A tyrosine on one of the target's helices meets leucine, glutamate and lysine side chains from the starting binder, within a largely hydrophobic site bordered by loops. The target is a Toprim domain-containing protein from Sulfurihydrogenibium, and the binder is an 86-residue minibinder. All structures and outcomes here are computed, and none has been measured.

Target sequence: MLVEGKRDLKKLSSYGISNIIVLQGKKYYDVVESILNNFNKCIILFDVDKHGDKMFQKFSQMLKAEGIQVDSSYRDYIKSLNIEEIENLP

Starting binder: SDKEIEKAAEKVSEKVLKKYKESGMSPDAGKLQLVLEMPKLFQELAKKADKSSKSPRERKRRVARIRKVLLPALRKALQQIQAAAQ

Predicted structure:
């Protein structure tokens, strides 16, 4: 799973989720390379706001260009619940 | 009642766990699905409490009770997915 920041990482880790890549503090090509080396499918969970939407589109384009499947279904579900930030999950 | 809330949570947990076991989804994806289904149930129960509550204080009390029941149910269900992954 690809998330924006350390707070998102901490929140998802509290549920026992382990395969998390954090964007904060990394160059985009390093993040894409990490995903390529380890996965063929990526769940993107950037915050549901203007910045997160822009980042989602940018990374979706980069990952799809490299042949990675981008799974937006979970982020769409979060949006449908009117939840904006991953850290605000229960 | 707390038992009704608990039964609803168990039903959601069983549905997600069955889907996890049958669909070949990763343990992490299964946990994420569960984390999303519980807030959905919470929102549905909170809407029901809003319609039936006669005061803001009663609404807050009912919502707090729903949360008290659902959080332990979520943790139990997360453990079930973790155990099934091992």
């Amino acid at each position: 799973m690809l998330v924006e920041g350390k707070r998102d990482l901490k929140k998802l880790s509290s549920y026992g989720i382990s395969n998390i890549i954090v964007l904060q503090g990394k160059k985009y090509y390093d993040v894409v390379e990490s995903i390529l080396n380890n996965f063929n499918k990526c769940i993107i969970l950037f915050d549901v706001d203007k910045h997160g939407d822009k980042m989602f589109q940018k990374f979706s384009q980069m990952l799809k260009a490299e042949g990675i499947q981008v799974d937006s279904s979970y982020r769409d579900y979060i949006k449908s619940l009117n939840i904006e930030e991953i850290e605000n999950l229960p | 009642s707390d038992k009704e809330i608990e039964k609803a949570a168990e039903k959601v947990s069983e549905k997600v766990l069955k889907k996890y076991k049958e669909s070949g989804m990763s343990p992490d994806a299964g946990k994420l699905q569960l984390v999303l289904e519980m807030p959905k149930l919470f929102q549905e129960l909170a809407k029901k409490a809003d319609k039936s509550s006669k005061s803001p204080r009663e609404r807050k009390r009912r919502v707090a009770r729903i949360r008290k029941v659902l959080l332990p149910a979520l943790r139990k269900a997360l453990q079930q997915i973790q155990a099934a992954a091992q």

That tyrosine is target Y77. The binder lays helix 2 across the site, from D28 at the target's G16–N19 loop to Q43 at target L81, while helix 3 rests L78 against target Y15.

The mutant with K31F, L32K, P39E and Q82N is predicted to underperform the starting design by a wide margin. It has no reliable pose to inspect. Originally, binder K31 hydrogen-bonds to the backbone of target G16, and binder L32 sits among target M1, L45 and Y74. Burying a lysine there is plausibly costly, but no edit is isolated.

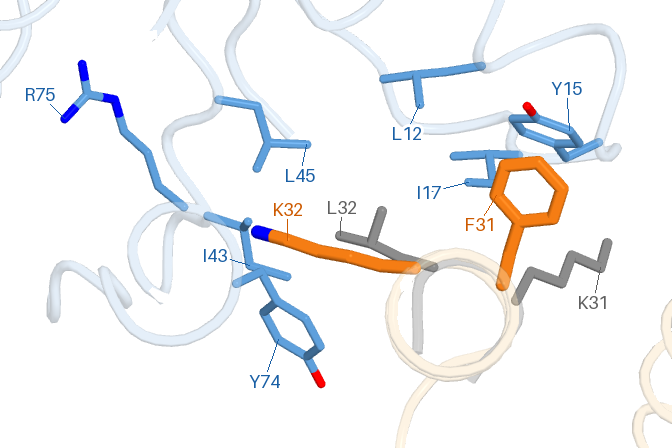
L32K and K31F are overlaid on the earlier pose near target Y15, I17, L45 and Y74, with old side chains gray, new ones orange and target residues blue. In every panel, a dashed line is a polar contact in that particular model; the text goes by what most predictions agree on, which may be fewer bonds.

As for L71M, on helix 3, the binder ends up with about the same predicted binding. Methionine settles against target P90, which leucine only grazes, but the added contact brings no evident benefit.

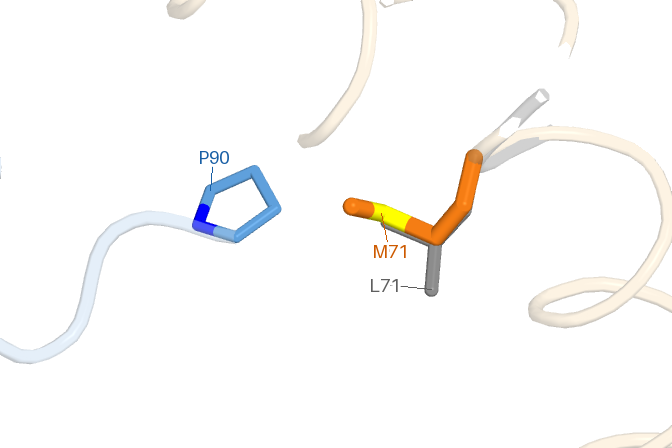
L71M is shown beside target P90.

Carrying E37A, the binder is expected to be no different from the starting design. This helix 2 position gives up both its hydrogen bond and its packing with target Y77, suggesting that they contribute little.

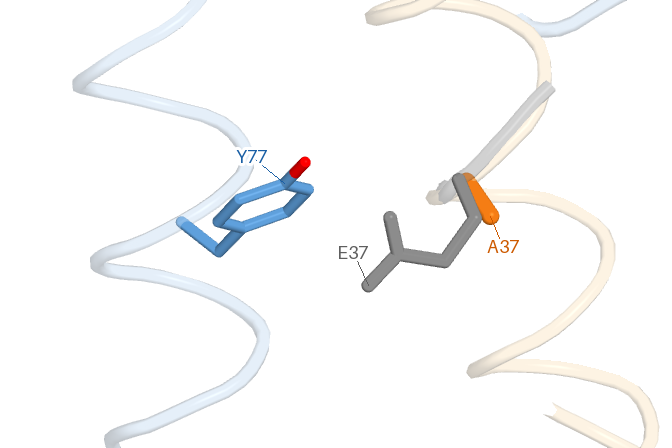
E37A is shown beside target Y77.

The next mutant combines A29E, K31W, L36T and L71M, and the computed verdict is strongly destabilizing for binding. Its placement on the target is uncertain. Threonine may be too small and polar to replace binder L36 against target Y74, Y77 and I78, and tryptophan may fit poorly at the target loop, but these effects cannot be separated.

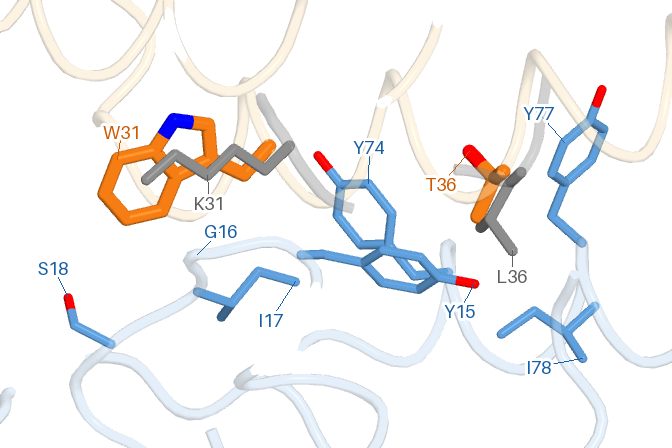
K31W and L36T are shown with target Y15 through S18, Y74, Y77 and I78.

Computationally, the L32D mutant compares very unfavorably with the starting design. This single edit leaves no dependable pose. The likely reason is that aspartate must shed water to occupy the leucine's place among target M1, L45 and Y74, whose side chains offer no countercharge.

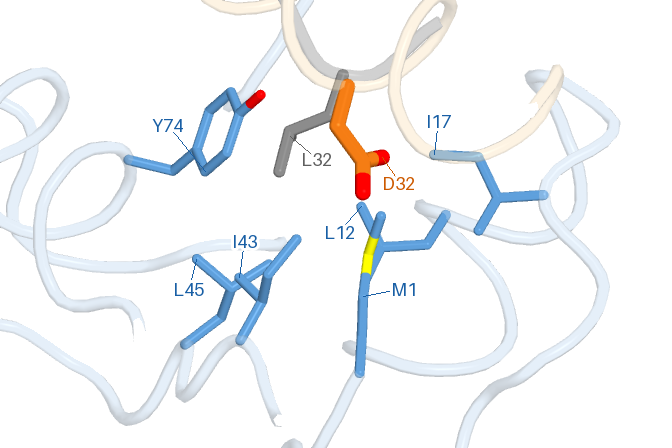
L32D is overlaid on the earlier pose among target M1, I43, L45 and Y74.

The prediction for P39V is greatly improved binding. Valine keeps the proline's contact with target P90 and adds target L81. Binder L36 also reaches L81 while leaving target Y74, and binder V35 leaves target L89. The gain may come from this repacking, or from restoring a backbone hydrogen-bond donor to helix 2. This mutant becomes the best design so far.

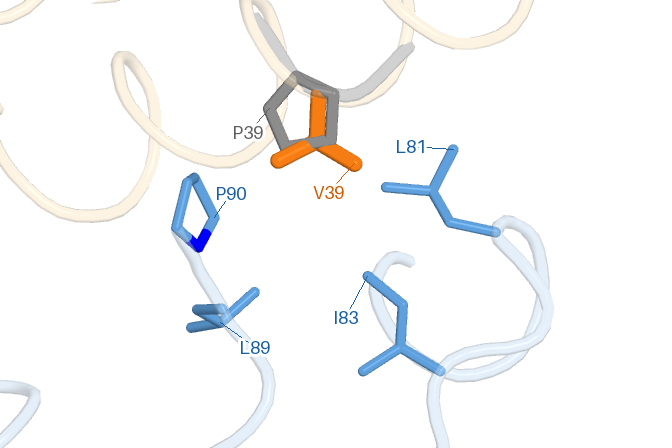
P39V is shown with target L81, I83, L89 and P90.

With M25L, D28M, K31F and L36M added, the binder is predicted to fall far short of the best design so far. No trustworthy pose emerges. Binder D28 ordinarily hydrogen-bonds to the backbone of target S18 and N19 and to the N19 side chain. Replacing both it and K31 with nonpolar residues could leave that loop without partners, though the other edits may share the blame.

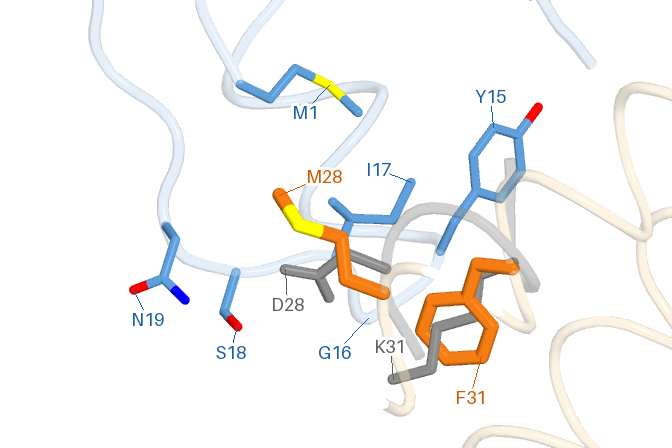
D28M and K31F are shown with target M1 and Y15 through N19.

As for L36F, modelled binding ends up worse. The ring retains target Y77 and I78 and gains Y74 and L89, but loses L81. Binder L32 and V35 also pick up target I17 and L89, respectively. Despite the added contacts, the bulkier side chain may disturb the seating of helix 2.

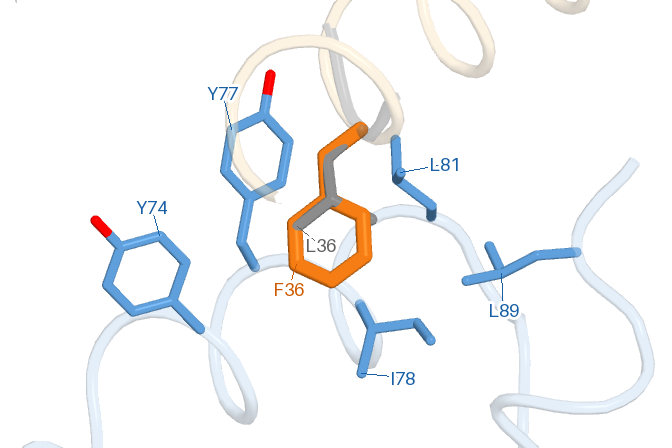
L36F is shown among target Y74, Y77, I78, L81 and L89.

Carrying E4T, Q33L, K40E and L71M, the mutant is expected to bind more strongly than the best design so far. Binder position 33 trades target Y74 for Y77. Binder E40 keeps the lysine's packing on target Y77 and L81 and gains a hydrogen bond to Y77, as binder E37 loses its own. Binder M71 meets target P90, while position 4 stays off the interface. A better fit around Y77 is plausible, but no single edit can be credited. All four are carried forward with P39V.

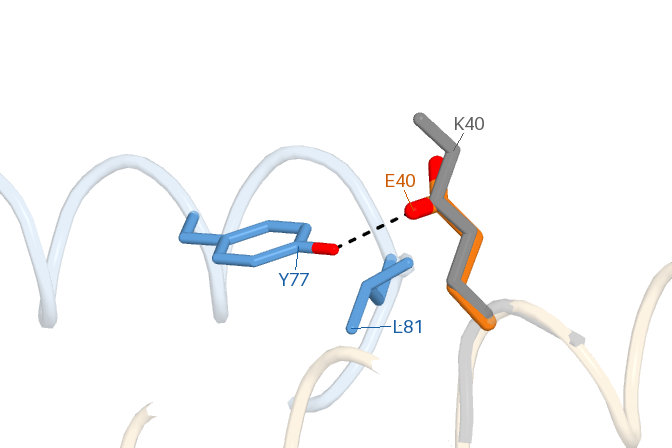
K40E is shown with target Y77 and L81.

The next edit is R67K, and the computed verdict is neutral for binding. This helix 3 arginine only brushes target P90, and lysine makes no lasting contact, so little seems to be at stake.

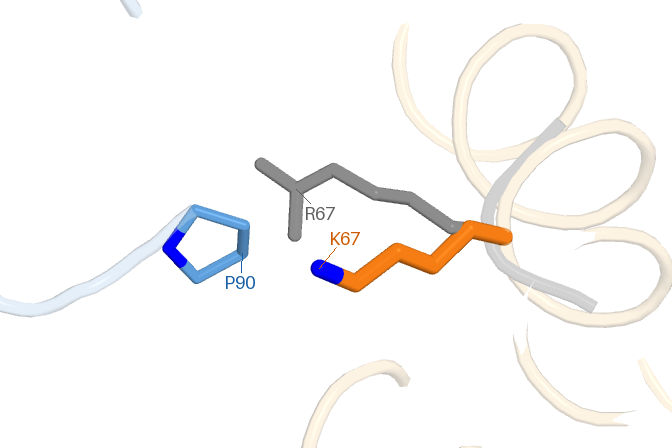
R67K is shown near target P90.

Computationally, the A29E mutant binds comparably to the best design so far. Where alanine hardly reaches the target from helix 2, glutamate forms a salt bridge with target K41, lies against I43 and Y74, and hydrogen-bonds to Y74. Repulsion from nearby target D71 may cancel these gains. The edit is not kept.

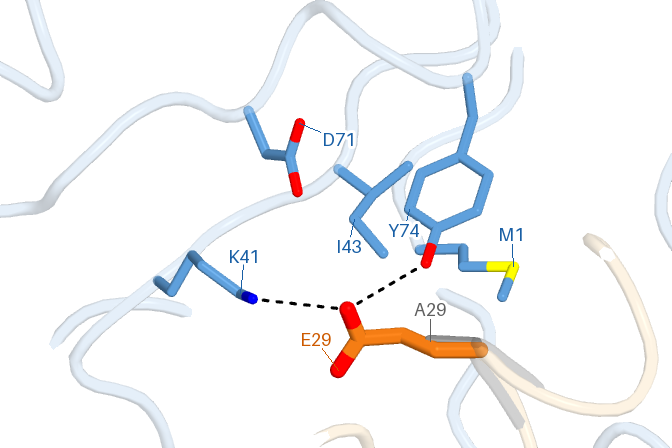
A29E is shown with target M1, K41, I43, D71 and Y74.

The prediction for I5V is essentially unaltered binding. Neither side chain engages the target from this position on helix 1.

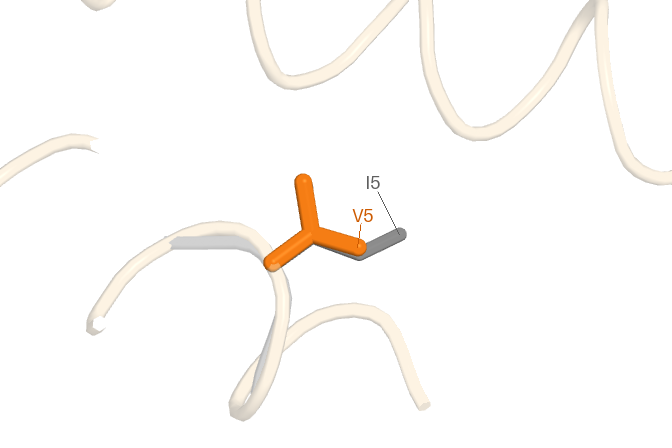
I5V is shown, with no target residue close enough to draw.

The binder with A29S, V39A, E40A and M71L is predicted to match the best design so far, which stays in place. Binder S29 remains marginal and L71 still meets target P90. Binder A39 and L36 lose target L81, A40 loses the hydrogen bond to target Y77, and binder L33 leaves that ring. In exchange, binder V35 gains target L89 and P90, and binder L36 regains target Y74. Repacking may offset the losses, or the earlier gain at position 39 may owe more to removing proline than to adding valine.

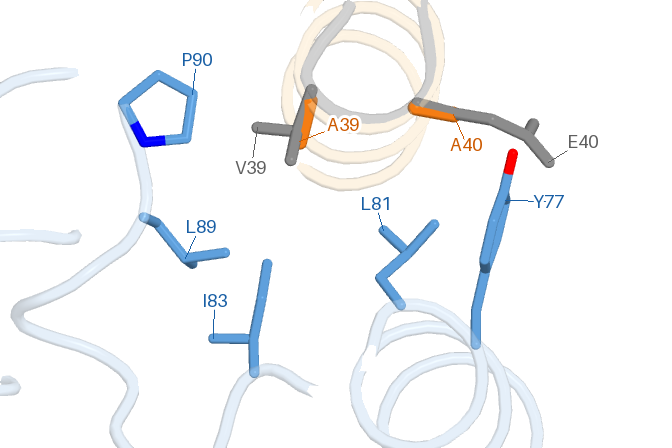
V39A and E40A are shown with target Y77, L81, I83, L89 and P90.

As for K15R, F42Q, R67G and Q80E, predicted binding ends up about where it was. These edits span all three helices, yet the only contact removed is the glancing one between binder R67 and target P90. None is retained.

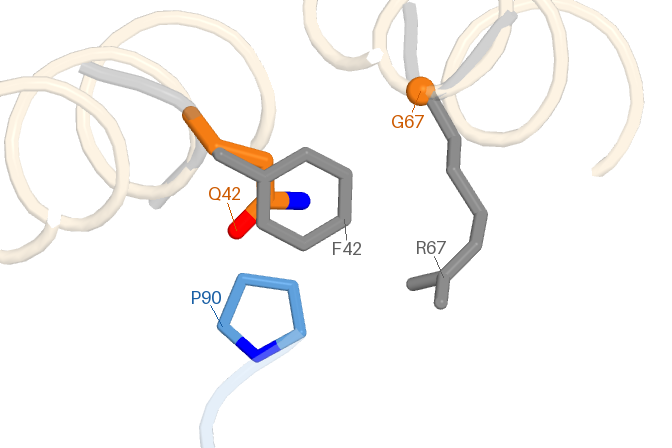
R67G and F42Q are shown with target P90.

Carrying V35L, the mutant is expected to be a weaker binder than the best design so far. Both side chains lean on target Y15 from helix 2, and binder L74 now joins them there. The contacts do not explain the loss, though the longer leucine might crowd the interface.

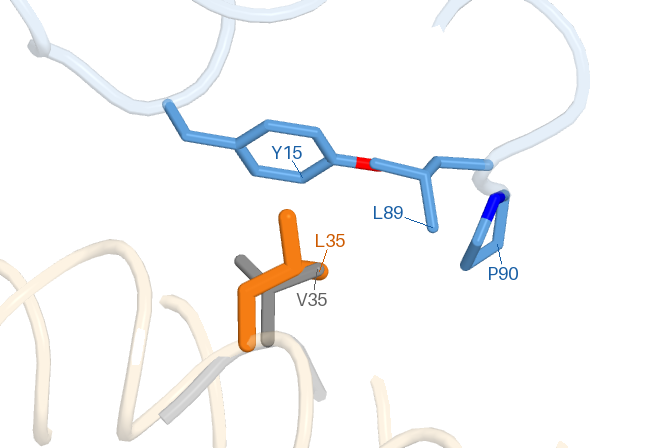
V35L is shown with target Y15, L89 and P90.

The next edit is V69I, and the computed verdict is neutral for binding. This helix 3 position has no persistent contact with the target before or after, and valine stays.

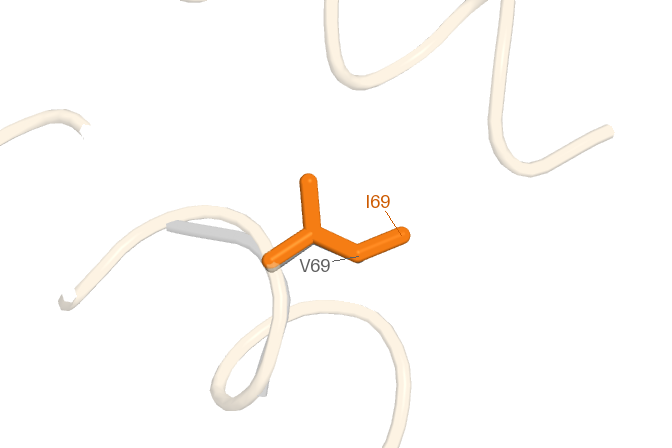
V69I is shown, with no target residue near enough to draw.

The best design overall carries E4T, Q33L, P39V, K40E and L71M. It has a confidently modelled interface and is predicted to bind far better than the start.

Final binder: SDKTIEKAAEKVSEKVLKKYKESGMSPDAGKLLLVLEMVELFQELAKKADKSSKSPRERKRRVARIRKVLMPALRKALQQIQAAAQ

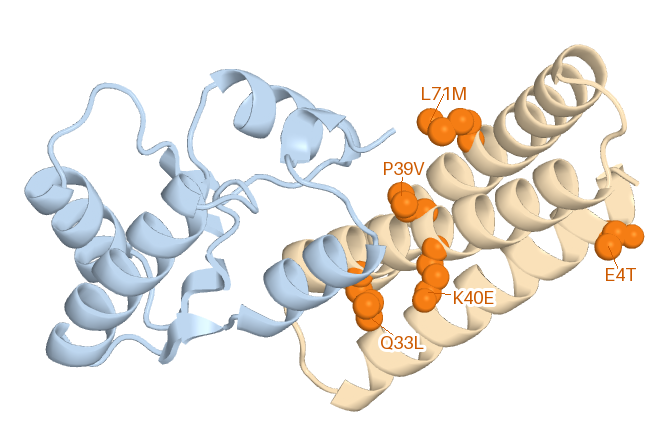
The final complex shows the target in pale blue and the binder in pale orange, with side chains that differ from the start as orange spheres.

The predictions favor a binder whose helix 2 presents closely fitted aliphatic side chains: L32 against target M1, L45 and Y74, V35 against target Y15, and L36 against target Y77, I78 and L81. At position 39, facing target L81 and P90, valine in place of proline gives the clearest single gain, and alanine is tolerated in combination.

Polar residues flank this core in the favored design, with binder D28 and K31 bonding to the target's G16–N19 loop and binder Q43 to the backbone of target L81. Keeping them is prudent, although none is tested alone. Binder L33 and E40 around target Y77, with M71 at target P90, belong to a favorable set of edits whose individual benefits remain unproven.

The predictions argue against charge at binder position 32, proline at 39, and extra bulk such as leucine at 35 or phenylalanine at 36. Every combination with an aromatic at 31 also fares badly. Added contacts at the rim, from position 29 or 71, do little alone, so the modelled fit of the hydrophobic face of helix 2 deserves attention first.